# Changing a minibinder against UPF0340 protein BN990_00564

The target was UPF0340 protein BN990_00564.

Target sequence: MTQLLDRIRQEMKILQSEWDRSGHLHDGELFVLGCSTSEISGNRIGTLGSEEIAAVIFEQLLKLREQTGVHLVFQCCEHLNRALVVERETMNRYQLQEVSVIPVPKAGGSMASFAFKHLKNPVVVETISAHAGMDIGETMIGMHLKSVAVPLRFQQRNLGGARVNAAFTRPKRIGGHRAKYPDTNSTVTESCK

Starting binder: GESKYDKVQKYLKKYLKKKGLYKAEKEDYASVIAILLKAEGKSLEEVAKIIEKMLRKEEAKEQ

Structure prediction before any mutation:
């Protein structure tokens, strides 16, 4: 138990370091996490509990919030229509639509229910358009990202047994080839691939 | 259902109130740290003392 939790914590620290280097997390913006604790543990009746995994992840995300000022958003499972756990302040700031439910591990998922238990003034909202997000265990967070979602290719590709995908977002472009566009932080990337 | 860590959280809250260190705004961090320390195999008493030490250290920095 202890060695595996320490590994997961260290992998989360690496992922947060990659987020910091990316420069794509900005104060006041929405960051959505989709997370399957069963994928992290390898979907086995095993030595790691879903609550302990959720605690490690939550601890590191609170540090991310402190460092970046993002508003954390936790995706529920499909049993709750992948609704989002946020703090009431976030709901109010973004004028989000509250829904009436209390997420639990069997209907909401372990990570989202842990967040609901441990966030201050937690609420569940129906939909969101997040600026950036991370998907741990292929939970389909893309439905919650603003267009246009742009993949971030981190060197750390997994958290435990779960595949990690990350994305930020950029504004849609309009106007075609005659349009002038703002620069994207001074560097021309070679390709999107 | 009740989490296997509800007992730890209740014990910690009671312990910190007796010590005059309970702050609602720090309950989230303290509760999460307590879960992780208990998962490492520490006793309830060890968890409480570690968290007390951390909170007193933070108070010293704020002075």
């Amino acid at each position: 138990m202890t060695q595996l939790l320490d590994r997961i914590r260290q992998e989360m620290k690496i992922l947060q370091s990659e987020w910091d280097r990316s420069g794509h997390l900005h104060d006041g913006e929405l960051f959505v996490l989709g997370c399957s604790t069963s994928e992290i543990s390898g979907n086995r009746i095993g030595t790691l509990g879903s609550e302990e995994i959720a605690a490690v992840i939550f601890e590191q995300l609170l540090k991310l919030r402190e460092q970046t000022g993002v508003h954390l958003v936790f995706q529920c499972c499909e049993h709750l229509n992948r609704a989002l756990v946020v703090e009431r302040e976030t709901m109010n700031r973004y004028q989000l639509q509250e829904v009436s439910v209390i997420p639990v591990p069997k209907a909401g998922g372990s990570m989202a229910s842990f967040a609901f238990k441990h966030l201050k003034n937690p609420v569940v909202v129906e939909t969101i358009s997040a600026h950036a997000g991370m998907d741990i265990g292929e939970t389909m967070i893309g439905m919650h990202l603003k267009s246009v979602a742009v993949p971030l290719r981190f060197q750390q590709r997994n958290l435990g047994g779960a595949r990690v995908n990350a994305a930020f977002t950029r504004p849609k472009r309009i106007g075609g080839h005659r349009a002038k566009y703002p620069d994207t932080n001074s560097t021309v990337t070679e390709s999107c691939k | 259902g009740e989490s296997k860590y509800d007992k730890v959280q209740k014990y910690l809250k009671k312990y910190l109130k007796k010590k005059g260190l309970y702050k609602a705004e720090k309950e989230d961090y303290a509760s999460v740290i307590a879960i992780l320390l208990k998962a490492e195999g520490k006793s309830l008493e060890e968890v409480a003392k570690i968290i007390e030490k951390m909170l007193r250290k933070e108070e010293a920095k704020e002075q």

All structures and binding effects here were computed rather than measured, and they may be mistaken.

## K38->Y

The K38->Y variant was predicted to perform better against the target than the starting design. Neither lysine nor tyrosine at this position in the binder's third helix made steady contact with the target, so the contacts did not explain the gain. The change was kept.

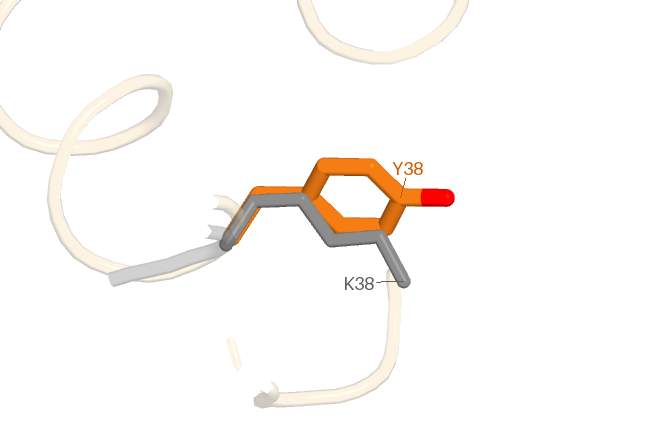
K38->Y, with the old side chain gray and the new one orange; target residues, blue in these close-ups, are too distant to appear here. Throughout, dashed lines are the polar contacts of just the one model drawn; the discussion ignores those that don't recur across predictions.

## A39->K

With A39->K, predicted affinity was far lower than for the best design so far. The alanine, also in the third helix, had only grazed target E52. Lysine might have paired with that acid, but no reliable pose emerged, perhaps because a long side chain lacked room.

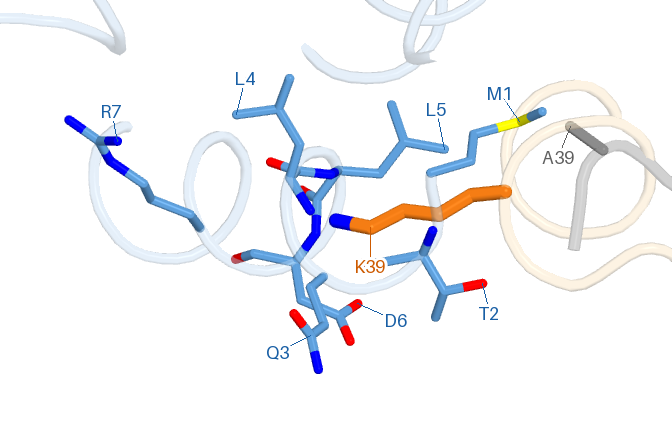
A39->K laid onto the earlier pose, with target residues M1 through R7.

## D28->Y

D28->Y yielded a binder expected to grip about as firmly as the best design so far. In the second helix, the aspartate had lain near the like charge of target E87, whereas tyrosine rested against target H118, L119 and K120. These seemingly favorable contacts brought no clear gain, and D28 stayed.

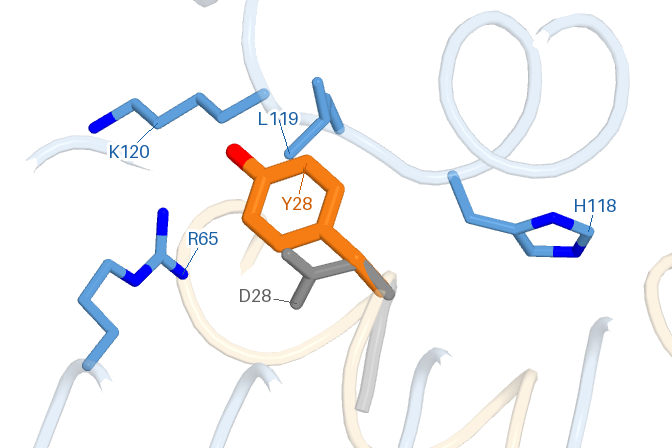
D28->Y with target R65, H118, L119 and K120.

## V32->H

Relative to the best design so far, V32->H greatly weakened the predicted association. From the third helix, valine had nestled among target A55, F58, E59, F114 and H118. Histidine gave no dependable pose, suggesting that a larger, polar ring suited this mostly nonpolar pocket poorly.

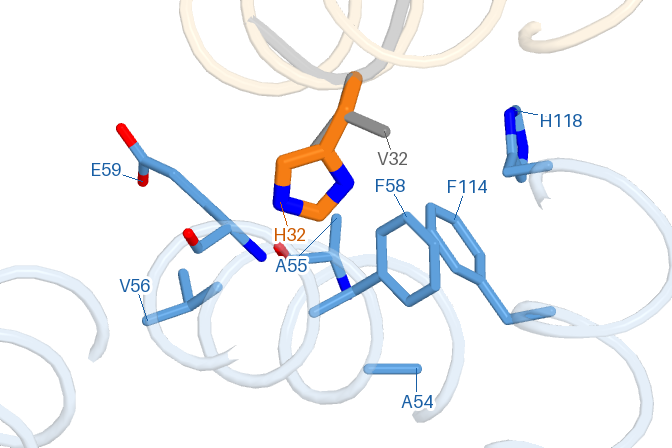
V32->H laid onto the earlier pose, with target residues including A55, F58, F114 and H118.

## E40->R

The E40->R variant was predicted to perform worse than the best design so far. The glutamate, in the third helix, had sat near another acid, target D6, so a positive charge looked complementary. Yet the arginine variant could not be placed with confidence, leaving the loss unexplained.

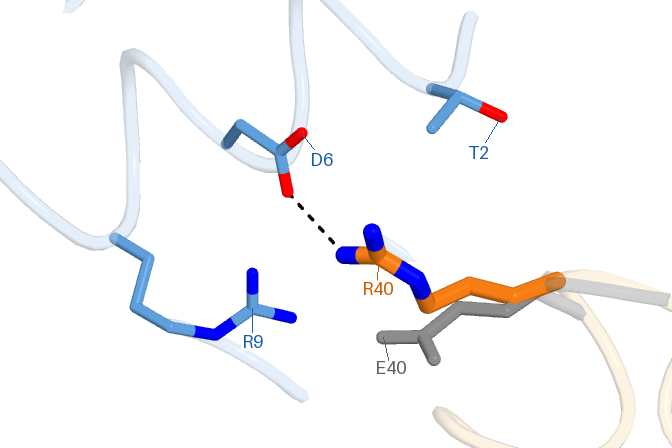
E40->R with target T2, D6 and R9.

## Y5->F/A39->S

For Y5->F/A39->S, computed affinity fell far below that of the best design so far, and the pose was uncertain. Y5, in the binder's first helix, had lain against target E51 and E52 and hydrogen-bonded to E52. Phenylalanine lacked the hydroxyl for such a bond, while serine added a polar group where A39 had brushed E52. Either change, or both, could have been responsible.

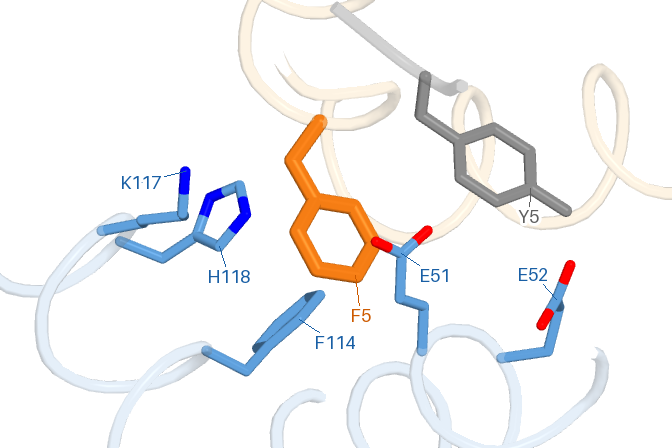
Y5->F with target E51, E52, F114, K117 and H118.

## K4->E

K4->E produced a binder predicted to hold the target much less firmly than the best design so far. The lysine, in the first helix, had formed a salt bridge with target E52. Reversing its charge probably turned attraction into repulsion, although no trustworthy pose was available to confirm this.

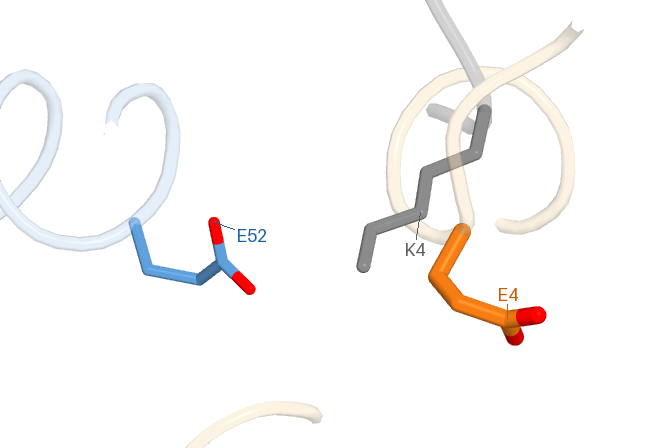
K4->E with target E52.

## D6->Q

Compared with the best design so far, D6->Q sharply weakened the modelled association. The binder's D6, also in the first helix, had made a salt bridge with target K117. Neutral glutamine could not supply that charge pairing, a plausible cause of the loss, though the variant's placement was unclear.

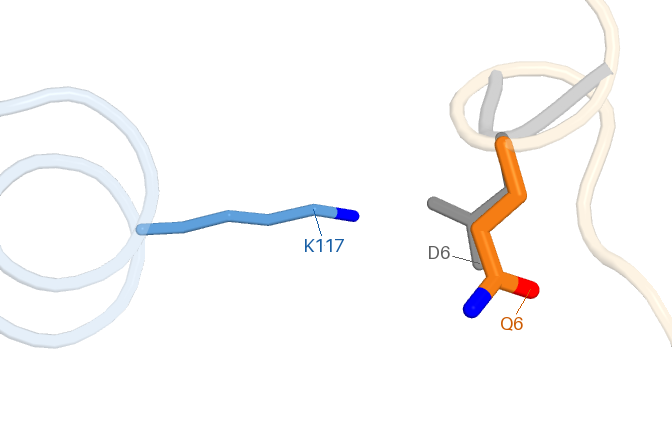
Binder D6->Q laid onto the earlier pose, with target K117.

## L36->I

The L36->I variant was predicted to outperform the best design so far. Both residues packed from the third helix against target A55, V56 and E59, but new contacts appeared elsewhere: binder D28 met target H118, A39 settled against E52, and E40 formed a salt bridge with R9. Isoleucine branches closer to the backbone, which may have seated the helix more snugly. It was carried forward.

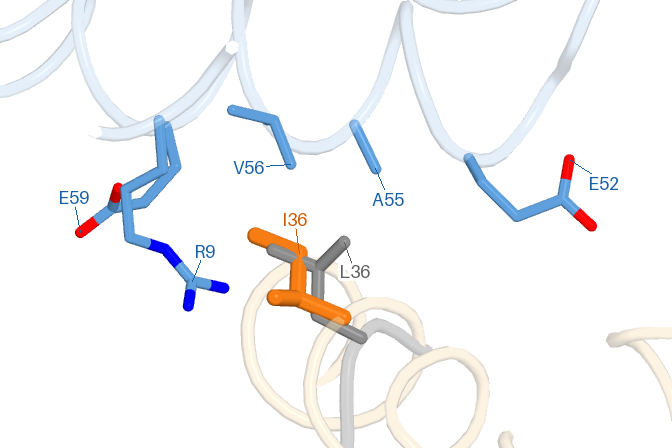
L36->I with target R9, E52, A55, V56 and E59.

## E40->L

With E40->L, expected affinity was lower than for the best design so far. Leucine gave up the salt bridge to target R9 and leaned on T2 and L5 in the target's N-terminal helix. That packing apparently did not make up for the lost charge pair.

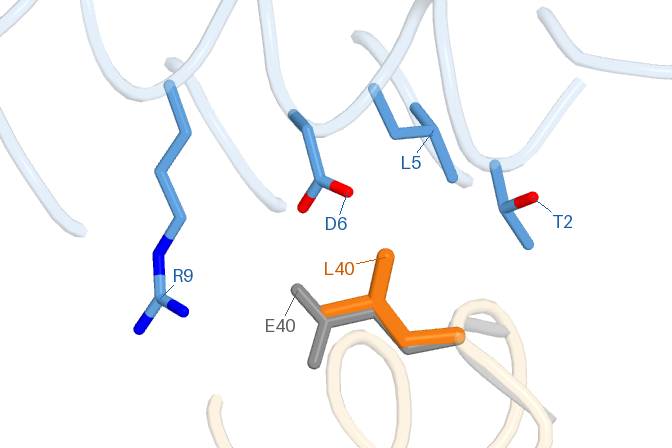
E40->L with target T2, L5, D6 and R9.

## I35->H

I35->H yielded a binder with a far weaker predicted grip than the best design so far. This third-helix isoleucine had rested on the ring of target F114. Histidine left the binding pose unresolved, and was probably a poor substitute in a hydrophobic contact.

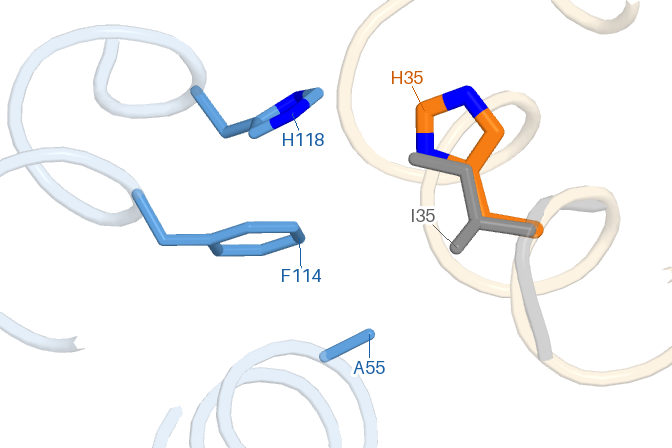
I35->H laid onto the earlier pose, with target A55, F114 and H118.

## E40->K

Relative to the best design so far, E40->K strengthened the predicted association. Lysine traded the salt bridge with target R9 for one with target D6, packed against T2 and L5, and hydrogen-bonded to T2 through the backbone. Combining packing with a charge pair seemingly outweighed the nearby like charge of R9. Positive charge was not the whole explanation, since arginine had fared worse, albeit before L36->I. K40 was retained.

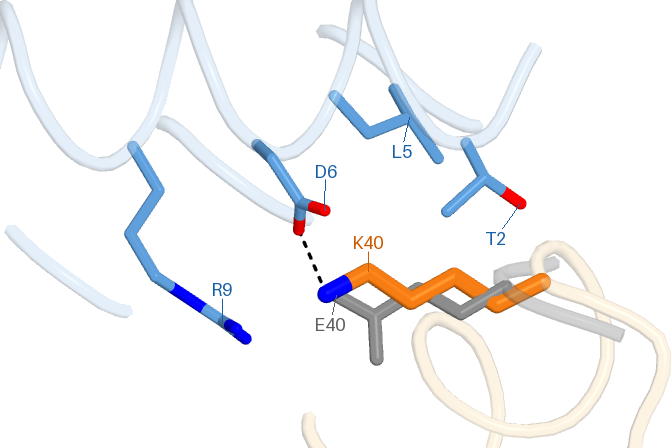
E40->K with target T2, L5, D6 and R9.

## I36->R

The I36->R variant was predicted to perform far worse than the best design so far, and had no convincing pose. Although target E59 offered a possible partner, a long, charged side chain was probably ill suited to the nonpolar surface of target A55 and V56 that isoleucine had covered.

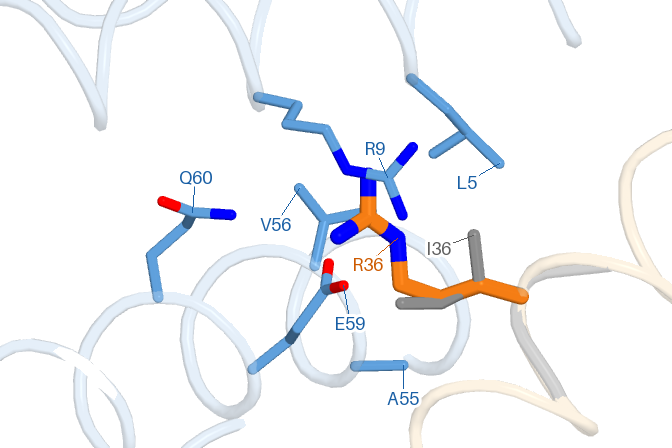
I36->R laid onto the earlier pose, with target residues including A55, V56 and E59.

## Q9->R

For Q9->R, modelled affinity was much lower than for the best design so far. The glutamine, in the binder's first helix, had made only glancing contact with target K117 and H118. Arginine may have crowded them or repelled K117, but without a reliable pose this remained conjecture.

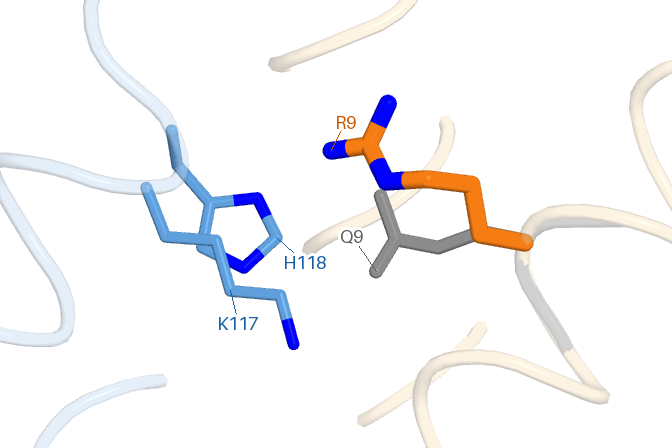
Binder Q9->R laid onto the earlier pose, with target K117 and H118.

## I36->A

I36->A gave a binder expected to grip far less firmly than the best design so far. Its pose was uncertain, but a lone methyl group would probably have lost much of isoleucine's contact with target A55, V56 and E59. Being nonpolar was apparently not enough here.

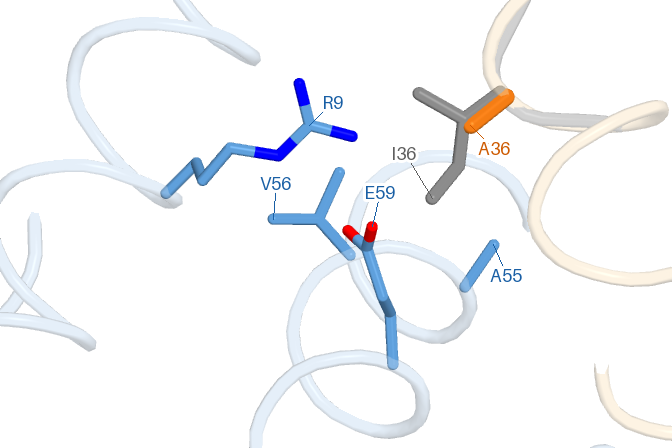
I36->A laid onto the earlier pose, with target R9, A55, V56 and E59.

## I36->F

Against the best design so far, I36->F greatly weakened the computed association, again with no dependable pose. The rigid ring may have been too bulky to fit against target A55, V56 and E59. Together with the other changes at this position, this suggested a need for a medium-sized aliphatic side chain.

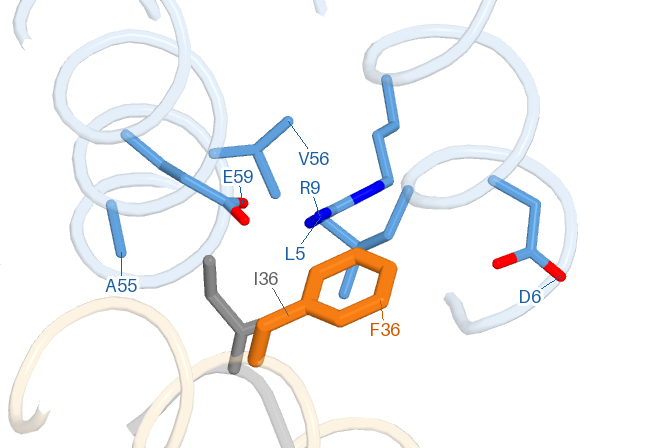
I36->F with target residues including A55, V56 and E59.

## E25->Y/D28->Q

The E25->Y/D28->Q variant was predicted to perform better than the best design so far. In the second helix, E25 had grazed target K120, and D28 had lain against H118 and K120. Neither replacement touched the target steadily. Instead, binder E27 gained a backbone hydrogen bond to K120, and binder Y29 packed against F58 and hydrogen-bonded to R65, while K40 lost its bond to T2. The benefit may have come from repositioning these neighbors, and could not be assigned to either change alone. Both were kept.

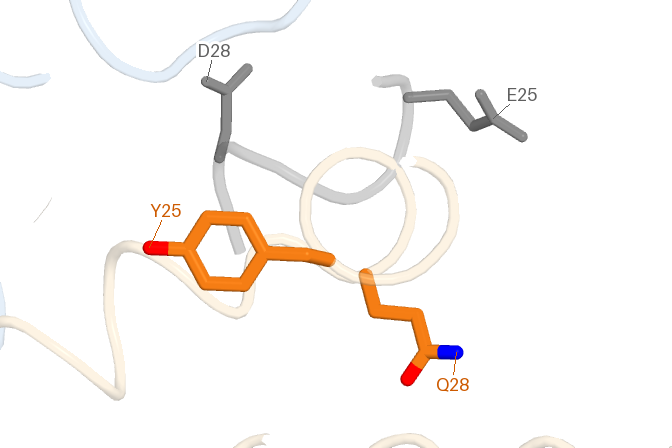
E25->Y/D28->Q, with the old binder laid onto the new pose and no target residue near enough to draw.

## Q28->S

With Q28->S, predicted affinity was far lower than for the best design so far. Neither residue contacted the target steadily, yet the binder's first helix changed partners. K4 lost its salt bridge to target E52, and Y5 left E52 for target K117 and H118, hydrogen-bonding to the latter. Losing the E52 contacts may account for the drop, though how serine caused the shift was unclear. Q28 stayed.

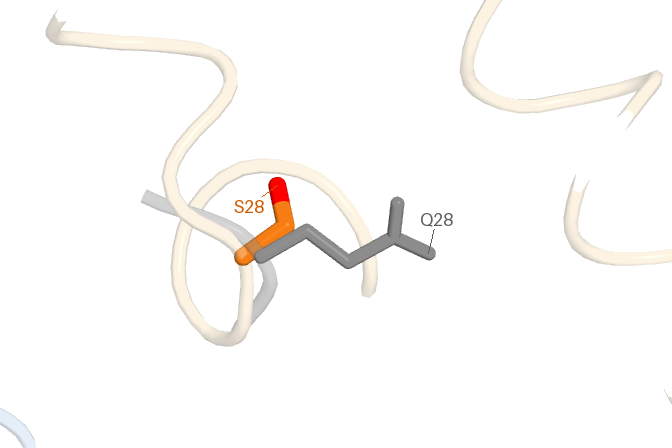
Q28->S, with the old binder laid onto the new pose and no target residue near enough to draw.

## What the predictions favor for this target

The best design overall carried E25->Y/D28->Q/L36->I/K38->Y/E40->K. It had a confidently modelled interface and was predicted to bind far better than the starting design.

Final binder: GESKYDKVQKYLKKYLKKKGLYKAYKEQYASVIAIILYAKGKSLEEVAKIIEKMLRKEEAKEQ

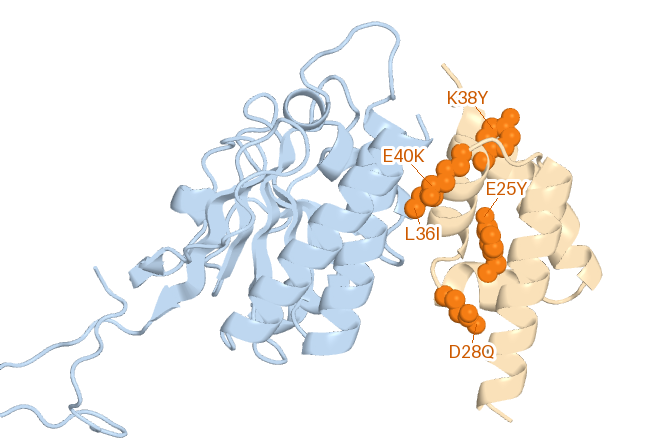
The final complex, with the target pale blue, the binder pale orange and the changed side chains as orange spheres.

The predictions favored an aliphatic center on the binder's third helix: V32 among target A55, F58 and F114, I35 against F114, and I36 against A55, V56 and E59. Small A39 fitted beside target E52, and lysine at 40 both packed against target T2 and L5 and paired with target D6.

On the binder's first helix, they favored a positive residue at 4 and tyrosine at 5, both engaging target E52, and an acid at 6 for target K117. Binder Y29 added ring packing on target F58, L62 and K120, with hydrogen bonds to R65 and E87. Binder S3, E27 and S31 supplied further hydrogen bonds, though these three positions and Y29 were never varied.

The predictions argued against histidine at binder position 32 or 35, a tiny, aromatic or charged residue at 36, lysine at 39, arginine at 9, and disrupting the salt bridges at 4 and 6. They also favored Y38, and Y25 together with Q28, and disfavored S28, so even positions without steady target contact deserved attention.